# Mutating a minibinder against a Deinococcus DUF3509 protein

The target is a DUF3509 domain-containing protein from Deinococcus.

Target sequence, possibly a single domain: MDMATFRHQVELADFPAGVEVSAHPEGQGWRLRAQGGSGGLELLLTDGAADMYGDAPAVSAALSQLRRQALAGLPDAHPDGTLERLVFVAD

Starting binder sequence: SPPRALEERRTIGGRRARARHALYDDGILNVLIALGPDQPDDAATQAEFDAFVDDVAATLVILGFDVEPPIDRERARARIRARRRPQ

In silico complex, binder last:
Amino acid sequence: MDMATFRHQVELADFPAGVEVSAHPEGQGWRLRAQGGSGGLELLLTDGAADMYGDAPAVSAALSQLRRQALAGLPDAHPDGTLERLVFVAD
Amino acid sequence: SPPRALEERRTIGGRRARARHALYDDGILNVLIALGPDQPDDAATQAEFDAFVDDVAATLVILGFDVEPPIDRERARARIRARRRPQ
Repeated sequence: MDMATFRHQVELADFPAGVEVSAHPEGQGWRLRAQGGSGGLELLLTDGAADMYGDAPAVSAALSQLRRQALAGLPDAHPDGTLERLVFVAD
Repeated sequence: SPPRALEERRTIGGRRARARHALYDDGILNVLIALGPDQPDDAATQAEFDAFVDDVAATLVILGFDVEPPIDRERARARIRARRRPQ
């Protein structure tokens, strides 16, 4: 995934103010992260979803799901500093 | 050729819901959506299931598909047919 393209998609997704969004490579895909205040959420975008639907559409759809969660309220981080993790459509 | 298949999962009214995406080589996408083994037992659960079906359809549009109306809906099941948009 090209990070300049990812940042453009994040801008188009129009996340709430105070929410920062990033992507982190993981062996089976990308871990998309939304953070704000003392909390955050991660969404795993697997290679399978990207292969099936294409990188750009899959990223857009995953960001849309992440945005809906941010609007509903991001969960607090766990005591060890880790965030709640969800999975986009997958095997 | 068999389709490629992936699955979305949710919890609705304390029950599992699944949406299985089956994408064929010709760009046809069938999504079969089912609420667990039990039927909805109240209006709030039915409304939440209907909202999930609508969320799936909206996701398909973002994924680059045109959803073919009508969505085939029953109390605990739905079927969405979609076609990949031309470039």

All structures and effects on binding described here are computed predictions, not measurements.

## 1. Leu63→Phe/Arg84→Tyr

The binder mutant Leu63→Phe/Arg84→Tyr ranks far worse than the starting design, which remains the parent. Leu63, on the binder's helix, rests against target Tyr53, Pro57 and Ala61, while binder Arg84, on strand 5, only grazes target Met52. The mutant cannot be placed reliably on the target. A rigid aromatic ring may fit poorly where leucine sits, but the effects of the two mutations cannot be separated.

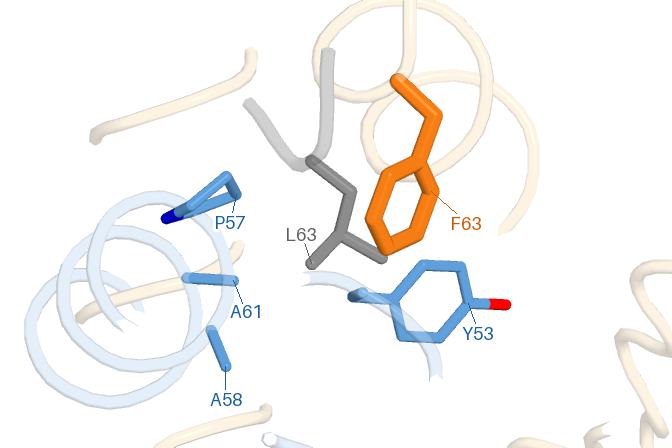
Leu63→Phe is overlaid on the parent's pose, with the old side chain in gray, the new one in orange, and target Tyr53, Pro57, Ala58 and Ala61 in blue. In every panel, a dashed line is a polar contact in that particular model; some don't hold up in repeat predictions, and the text doesn't count them.

## 2. Ala5→Arg

Ala5→Arg gives a poorer predicted binder and is not kept. Ala5, on binder strand 1, has no stable contact with the target, whereas Arg5 forms a backbone hydrogen bond with target Asp91. The strand's pairing also shifts: binder Glu7 bonds to the backbone of target Val89 instead of Ala90. Binder Leu6 trades target Asp91 for Tyr53 and Phe88, and binder Glu8 loses its packing against target Val89. This mixture of gains and losses does not clearly explain the decline.

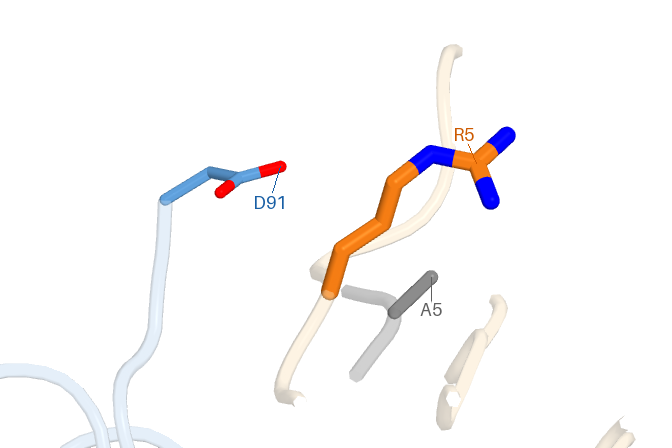
Ala5→Arg is shown beside target Asp91.

## 3. Ala5→Arg/Ile62→Pro

With Ala5→Arg/Ile62→Pro, the design ranks far worse, so the parent stands. Binder Ile62 normally lies against target Ser60 and Ala61, and the mutant has no dependable bound arrangement. Since Ala5→Arg alone costs less, proline probably adds to the damage. It lacks a backbone amide hydrogen and could distort the binder's helix where it meets the target.

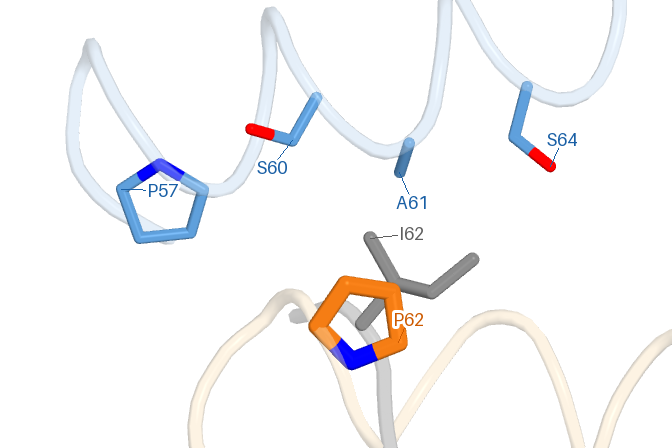
Ile62→Pro is superimposed on the parent's pose near target Pro57, Ser60, Ala61 and Ser64.

## 4. Ala5→Arg/Asn30→Asp

Ala5→Arg/Asn30→Asp ranks better and becomes the parent. As in mutant 2, the backbones of binder Arg5 and Glu7 pair with target Asp91 and Val89. Binder Leu6 gains target Tyr53 while leaving Val89 and Asp91, and binder Glu8 gains a hydrogen bond to target Gln65.

This design differs from mutant 2 only by Asn30→Asp, so that mutation makes the difference when Arg5 is present. Yet position 30, on binder strand 3, makes no persistent target contact as either residue. The added negative charge may act indirectly, perhaps by steadying this arginine-rich fold.

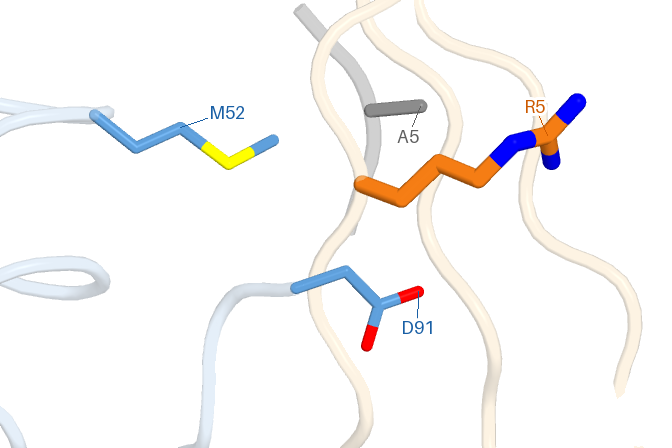
Ala5→Arg appears with target Met52 and Asp91.

## 5. Glu7→Arg/Arg10→Gln

The mutant Glu7→Arg/Arg10→Gln is a far poorer predicted binder than the new parent and is dropped. On binder strand 1, Glu7 pairs with the backbone of target Val89, and Arg10 brushes target Gln65, Gln69 and Leu86. After the change, the binder's placement is uncertain. Arginine could in principle make the same backbone bond, so the cause may be the charge reversal at position 7, the loss of Arg10, or both.

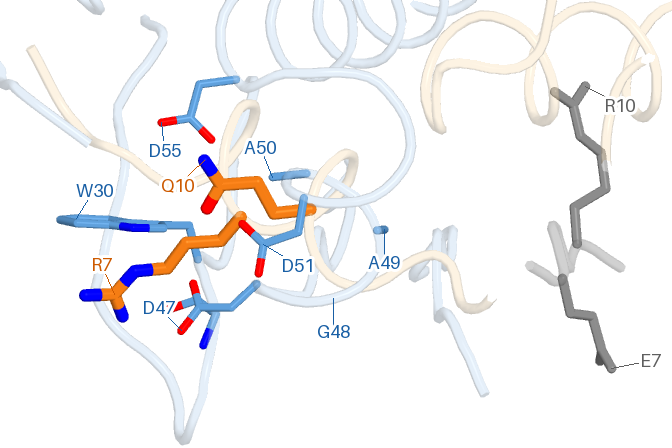
Glu7→Arg/Arg10→Gln is overlaid on the parent's pose, with target residues including Trp30, Asp47, Asp51 and Asp55.

## 6. Thr11→Ser

Thr11→Ser ranks far worse, leaving the parent unchanged. Thr11, on binder strand 1, has only marginal contact with target Glu84, yet the serine mutant yields no trustworthy complex. So slight a contact does not explain the result. Serine keeps the hydroxyl but loses threonine's β-branching, which generally favors strands, so the cost may lie in the binder's own conformation.

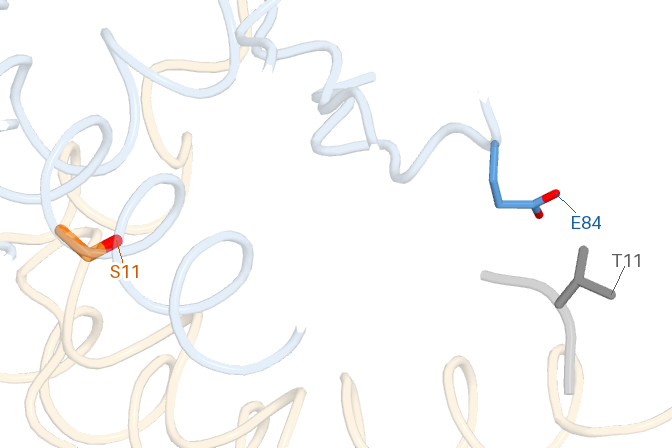
Thr11→Ser is laid over the parent's pose next to target Glu84.

## 7. Arg10→Tyr

Arg10→Tyr makes a far poorer predicted binder and is discarded. Where the arginine only skims target Gln65, Gln69 and Leu86, the tyrosine settles against Leu86. However, binder Arg9 loses its packing with target Val87, and binder Leu29 its packing with target Tyr53. Accommodating the ring may pull other parts of the binder out of position, so a new local contact needs to be weighed against the whole interface.

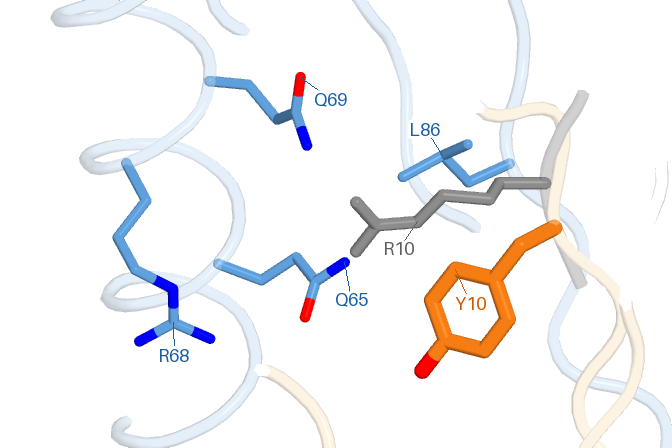
Arg10→Tyr is shown among target Gln65, Arg68, Gln69 and Leu86.

## 8. Asp55→Glu/Leu63→Arg

The helix mutant Asp55→Glu/Leu63→Arg ranks far worse and is not carried forward. In the parent, binder Asp55 forms a salt bridge with target Arg68, and binder Leu63 covers target Tyr53, Pro57 and Ala61. No reliable docking emerges for the mutant. Placing a charge on that largely nonpolar patch is a plausible cause, although the longer glutamate could also upset the salt bridge.

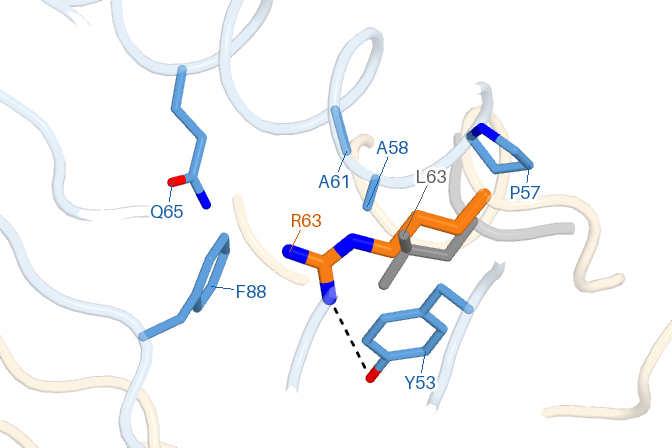
Leu63→Arg is drawn with target Tyr53, Pro57, Ala58, Ala61, Gln65 and Phe88.

## 9. Arg10→His/Ile62→Gly

Arg10→His/Ile62→Gly is a far poorer predicted binder, and the parent stays. The modelled complex is too uncertain to assign new contacts. Glycine removes the binder side chain that meets target Ser60 and Ala61, and it tends to loosen helices. Histidine has less reach than arginine toward target Gln65, Gln69 and Leu86, and is usually uncharged. Either mutation could be responsible.

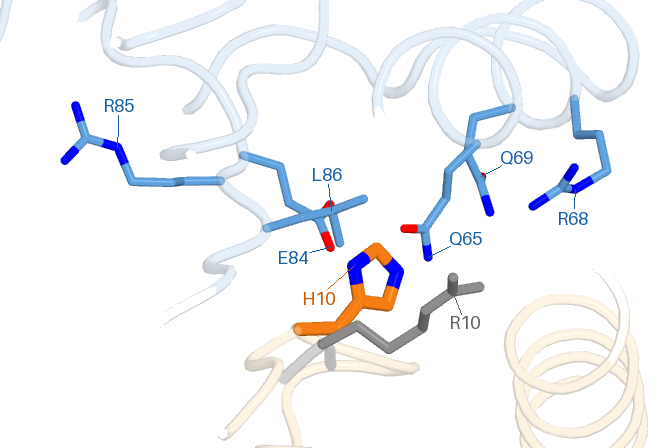
Arg10→His appears near target Gln65, Arg68, Gln69, Glu84, Arg85 and Leu86.

## 10. Ile62→Ala

On its own, Ile62→Ala ranks far worse and is rejected. Alanine still touches target Ala61 but no longer reaches Ser60. Because alanine suits helices well, this mutant is easier to interpret than those with proline or glycine. It suggests that binder position 62 needs enough side-chain bulk to cover the facing target helix.

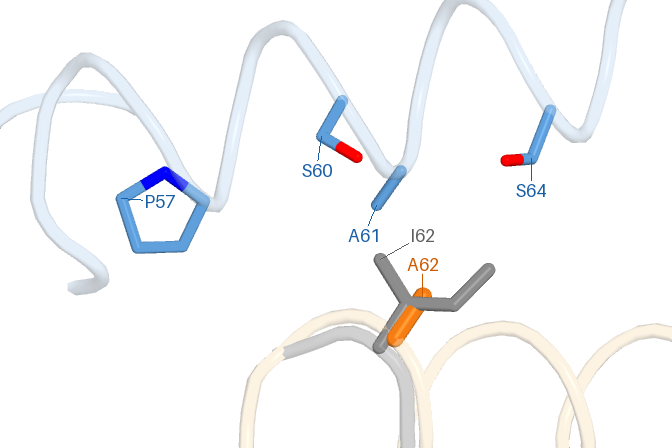
Ile62→Ala is shown opposite target Pro57, Ser60, Ala61 and Ser64.

## 11. Leu6→Arg/Glu8→Asp

Introducing Leu6→Arg/Glu8→Asp gives a far poorer predicted binder, so neither mutation is kept. Binder Leu6 nestles against target Ala49, Met52 and Tyr53, while binder Glu8 hydrogen-bonds to target Gln65 and leans on Phe88. The mutant finds no well-defined position on the target. Arginine would bring charge into a hydrophobic cluster, and aspartate may be too short to keep glutamate's contacts, but neither effect is isolated.

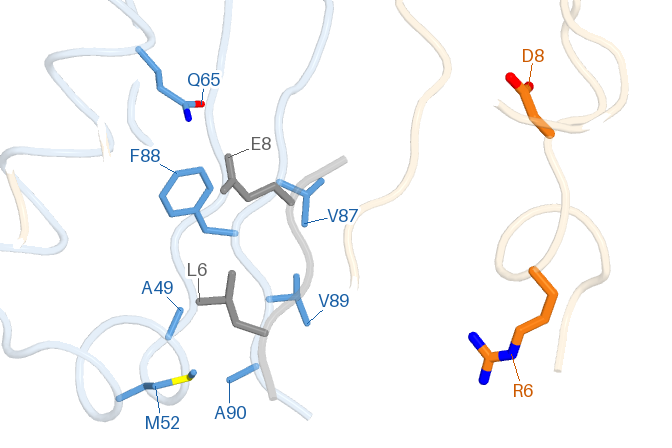
Leu6→Arg/Glu8→Asp is superimposed on the parent's pose, with target residues including Ala49, Met52, Gln65 and Phe88.

## 12. Leu63→Tyr

Leu63→Tyr ranks far worse than the parent, which is retained. Leucine's fit against target Tyr53, Pro57 and Ala61 gives way to a complex that cannot be modelled with confidence. Here a change at binder position 63 is enough by itself. Taken with the phenylalanine and arginine mutants, this suggests that the site has little room for anything larger than leucine.

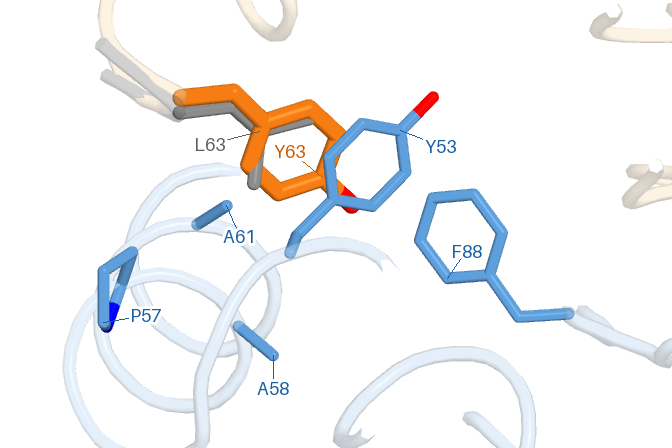
Leu63→Tyr is drawn beside target Tyr53, Pro57, Ala58, Ala61 and Phe88.

## 13. Leu29→Val

Leu29→Val is a better predicted binder and takes over as the parent. Leu29, on binder strand 3, presses against target Tyr53, which the shorter valine hardly reaches. Meanwhile binder Leu23, on strand 2, gains contact with that same ring. Trimming one side chain may let its neighbor pack more comfortably, and valine's preference for strands may also help.

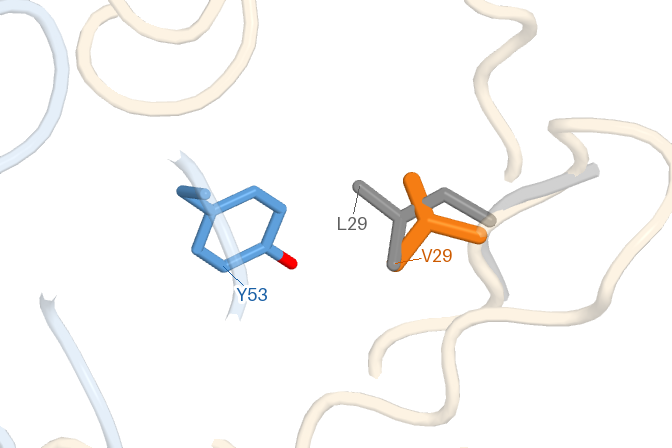
Leu29→Val is shown with target Tyr53.

## 14. Thr11→Asn/Thr59→Asn

With Thr11→Asn/Thr59→Asn, the design ranks better, and both mutations pass into the parent. Binder Thr11 by now hydrogen-bonds to target Glu84, and Asn11 preserves that bond. Asparagine is not β-branched, so branching alone cannot explain the earlier serine result.

On the binder's helix, Thr59 hydrogen-bonds to target Gln65 and touches Phe88. Asn59 gives up Phe88 but bonds to both Gln65 and Arg68 of the target. Binder Asp55 also gains a hydrogen bond and packing with target Gln65, as binder Glu8 loses its bond there. This reorganized polar network plausibly explains the gain, though neither mutation can be credited alone.

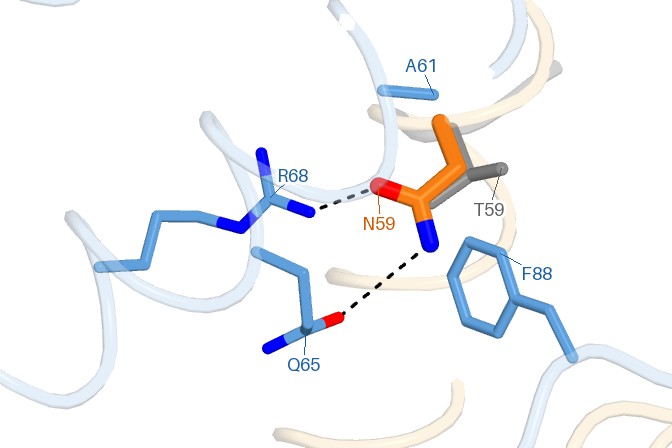
Thr59→Asn appears among target Ala61, Gln65, Arg68 and Phe88.

## 15. Ile62→Glu

Ile62→Glu ranks worse and is set aside. Isoleucine packs against target Ser60 and Ala61, whereas glutamate hydrogen-bonds to Ser60 and lies along Ala61 and Ser64. Elsewhere, binder Asp55 loses its packing with target Arg68. Glutamate supplies bulk that alanine lacks, but its new hydrogen bond may not repay the cost of partly burying a charge.

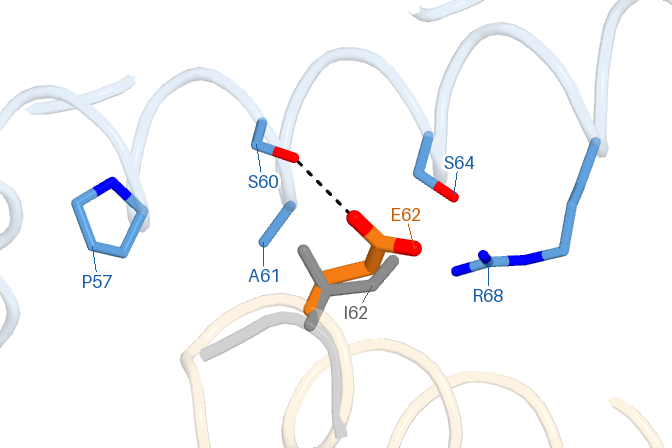
Ile62→Glu is shown facing target Pro57, Ser60, Ala61, Ser64 and Arg68.

## 16. Glu8→Asp/Val29→Gln

The mutant Glu8→Asp/Val29→Gln is a far poorer predicted binder and does not replace the parent. Beforehand, binder Glu8 rests on target Phe88 and binder Val29 lies just at the edge of target Tyr53. Afterwards, no credible binding geometry emerges. Aspartate may fall short of Phe88, or glutamine may crowd the packing around Tyr53 with a polar group. Both mutants containing Glu8→Asp fare badly, but each carries another mutation.

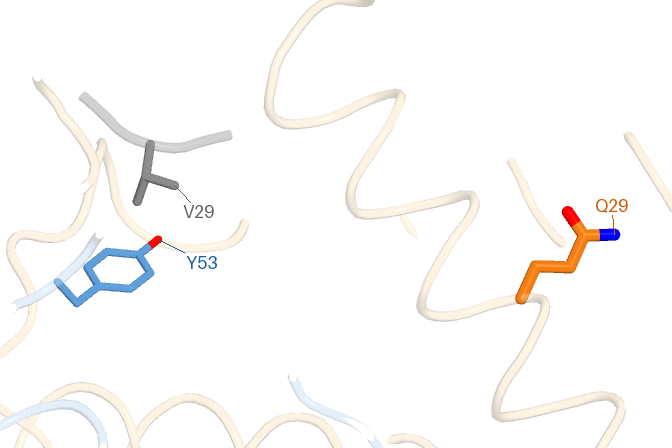
Val29→Gln is overlaid on the parent's pose beside target Tyr53.

## What this target wants from a binder

The best design is mutant 14, which carries Ala5→Arg/Thr11→Asn/Leu29→Val/Asn30→Asp/Thr59→Asn. It ranks far better than the starting design, and its interface is predicted with confidence.

Final binder sequence: SPPRRLEERRNIGGRRARARHALYDDGIVDVLIALGPDQPDDAATQAEFDAFVDDVAANLVILGFDVEPPIDRERARARIRARRRPQ

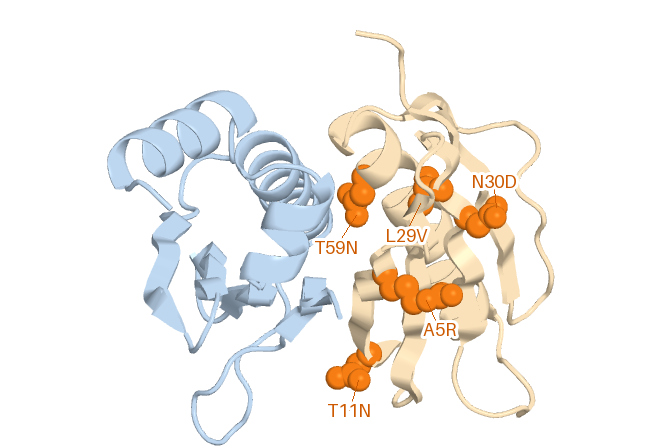
The final complex shows the target in pale blue and the binder in pale orange, with side chains that differ from the start as orange spheres.

The predictions favor a binder strand paired with the target's C-terminal segment. The backbones of binder Arg5, Glu7 and Arg9 bond to target Asp91, Val89 and Val87, respectively. Along the same strand, binder Arg4 bonds to the backbone of target Asp51, binder Glu8 rests on target Phe88, and binder Asn11 bonds to target Glu84.

They also favor closely fitted, mostly hydrophobic side chains around target Met52 and Tyr53. Binder Leu6 and Leu23 contact both, while binder Phe65 and His21 meet the tyrosine, the histidine adding a hydrogen bond. Valine is preferred to leucine at binder position 29. Binder Ile62 and Leu63 extend this surface over target Pro57, Ser60 and Ala61, where medium-sized aliphatic side chains do best among those tried.

At target Gln65 and Arg68, the predicted preference is for polar partners: an acid at binder position 55 for the salt bridge, with binder Asn59 and Arg10 supplying hydrogen bonds. Aspartate is favored at binder position 30 alongside Arg5, despite having no lasting target contact.

Single mutations argue against tyrosine at binder positions 10 and 63, alanine or glutamate at 62, serine at 11, and Arg5 without Asp30. Less directly, the double mutants suggest avoiding charge at binder positions 6 and 63, helix-breaking residues at 62, a charge reversal at 7 and a shorter acid at 8.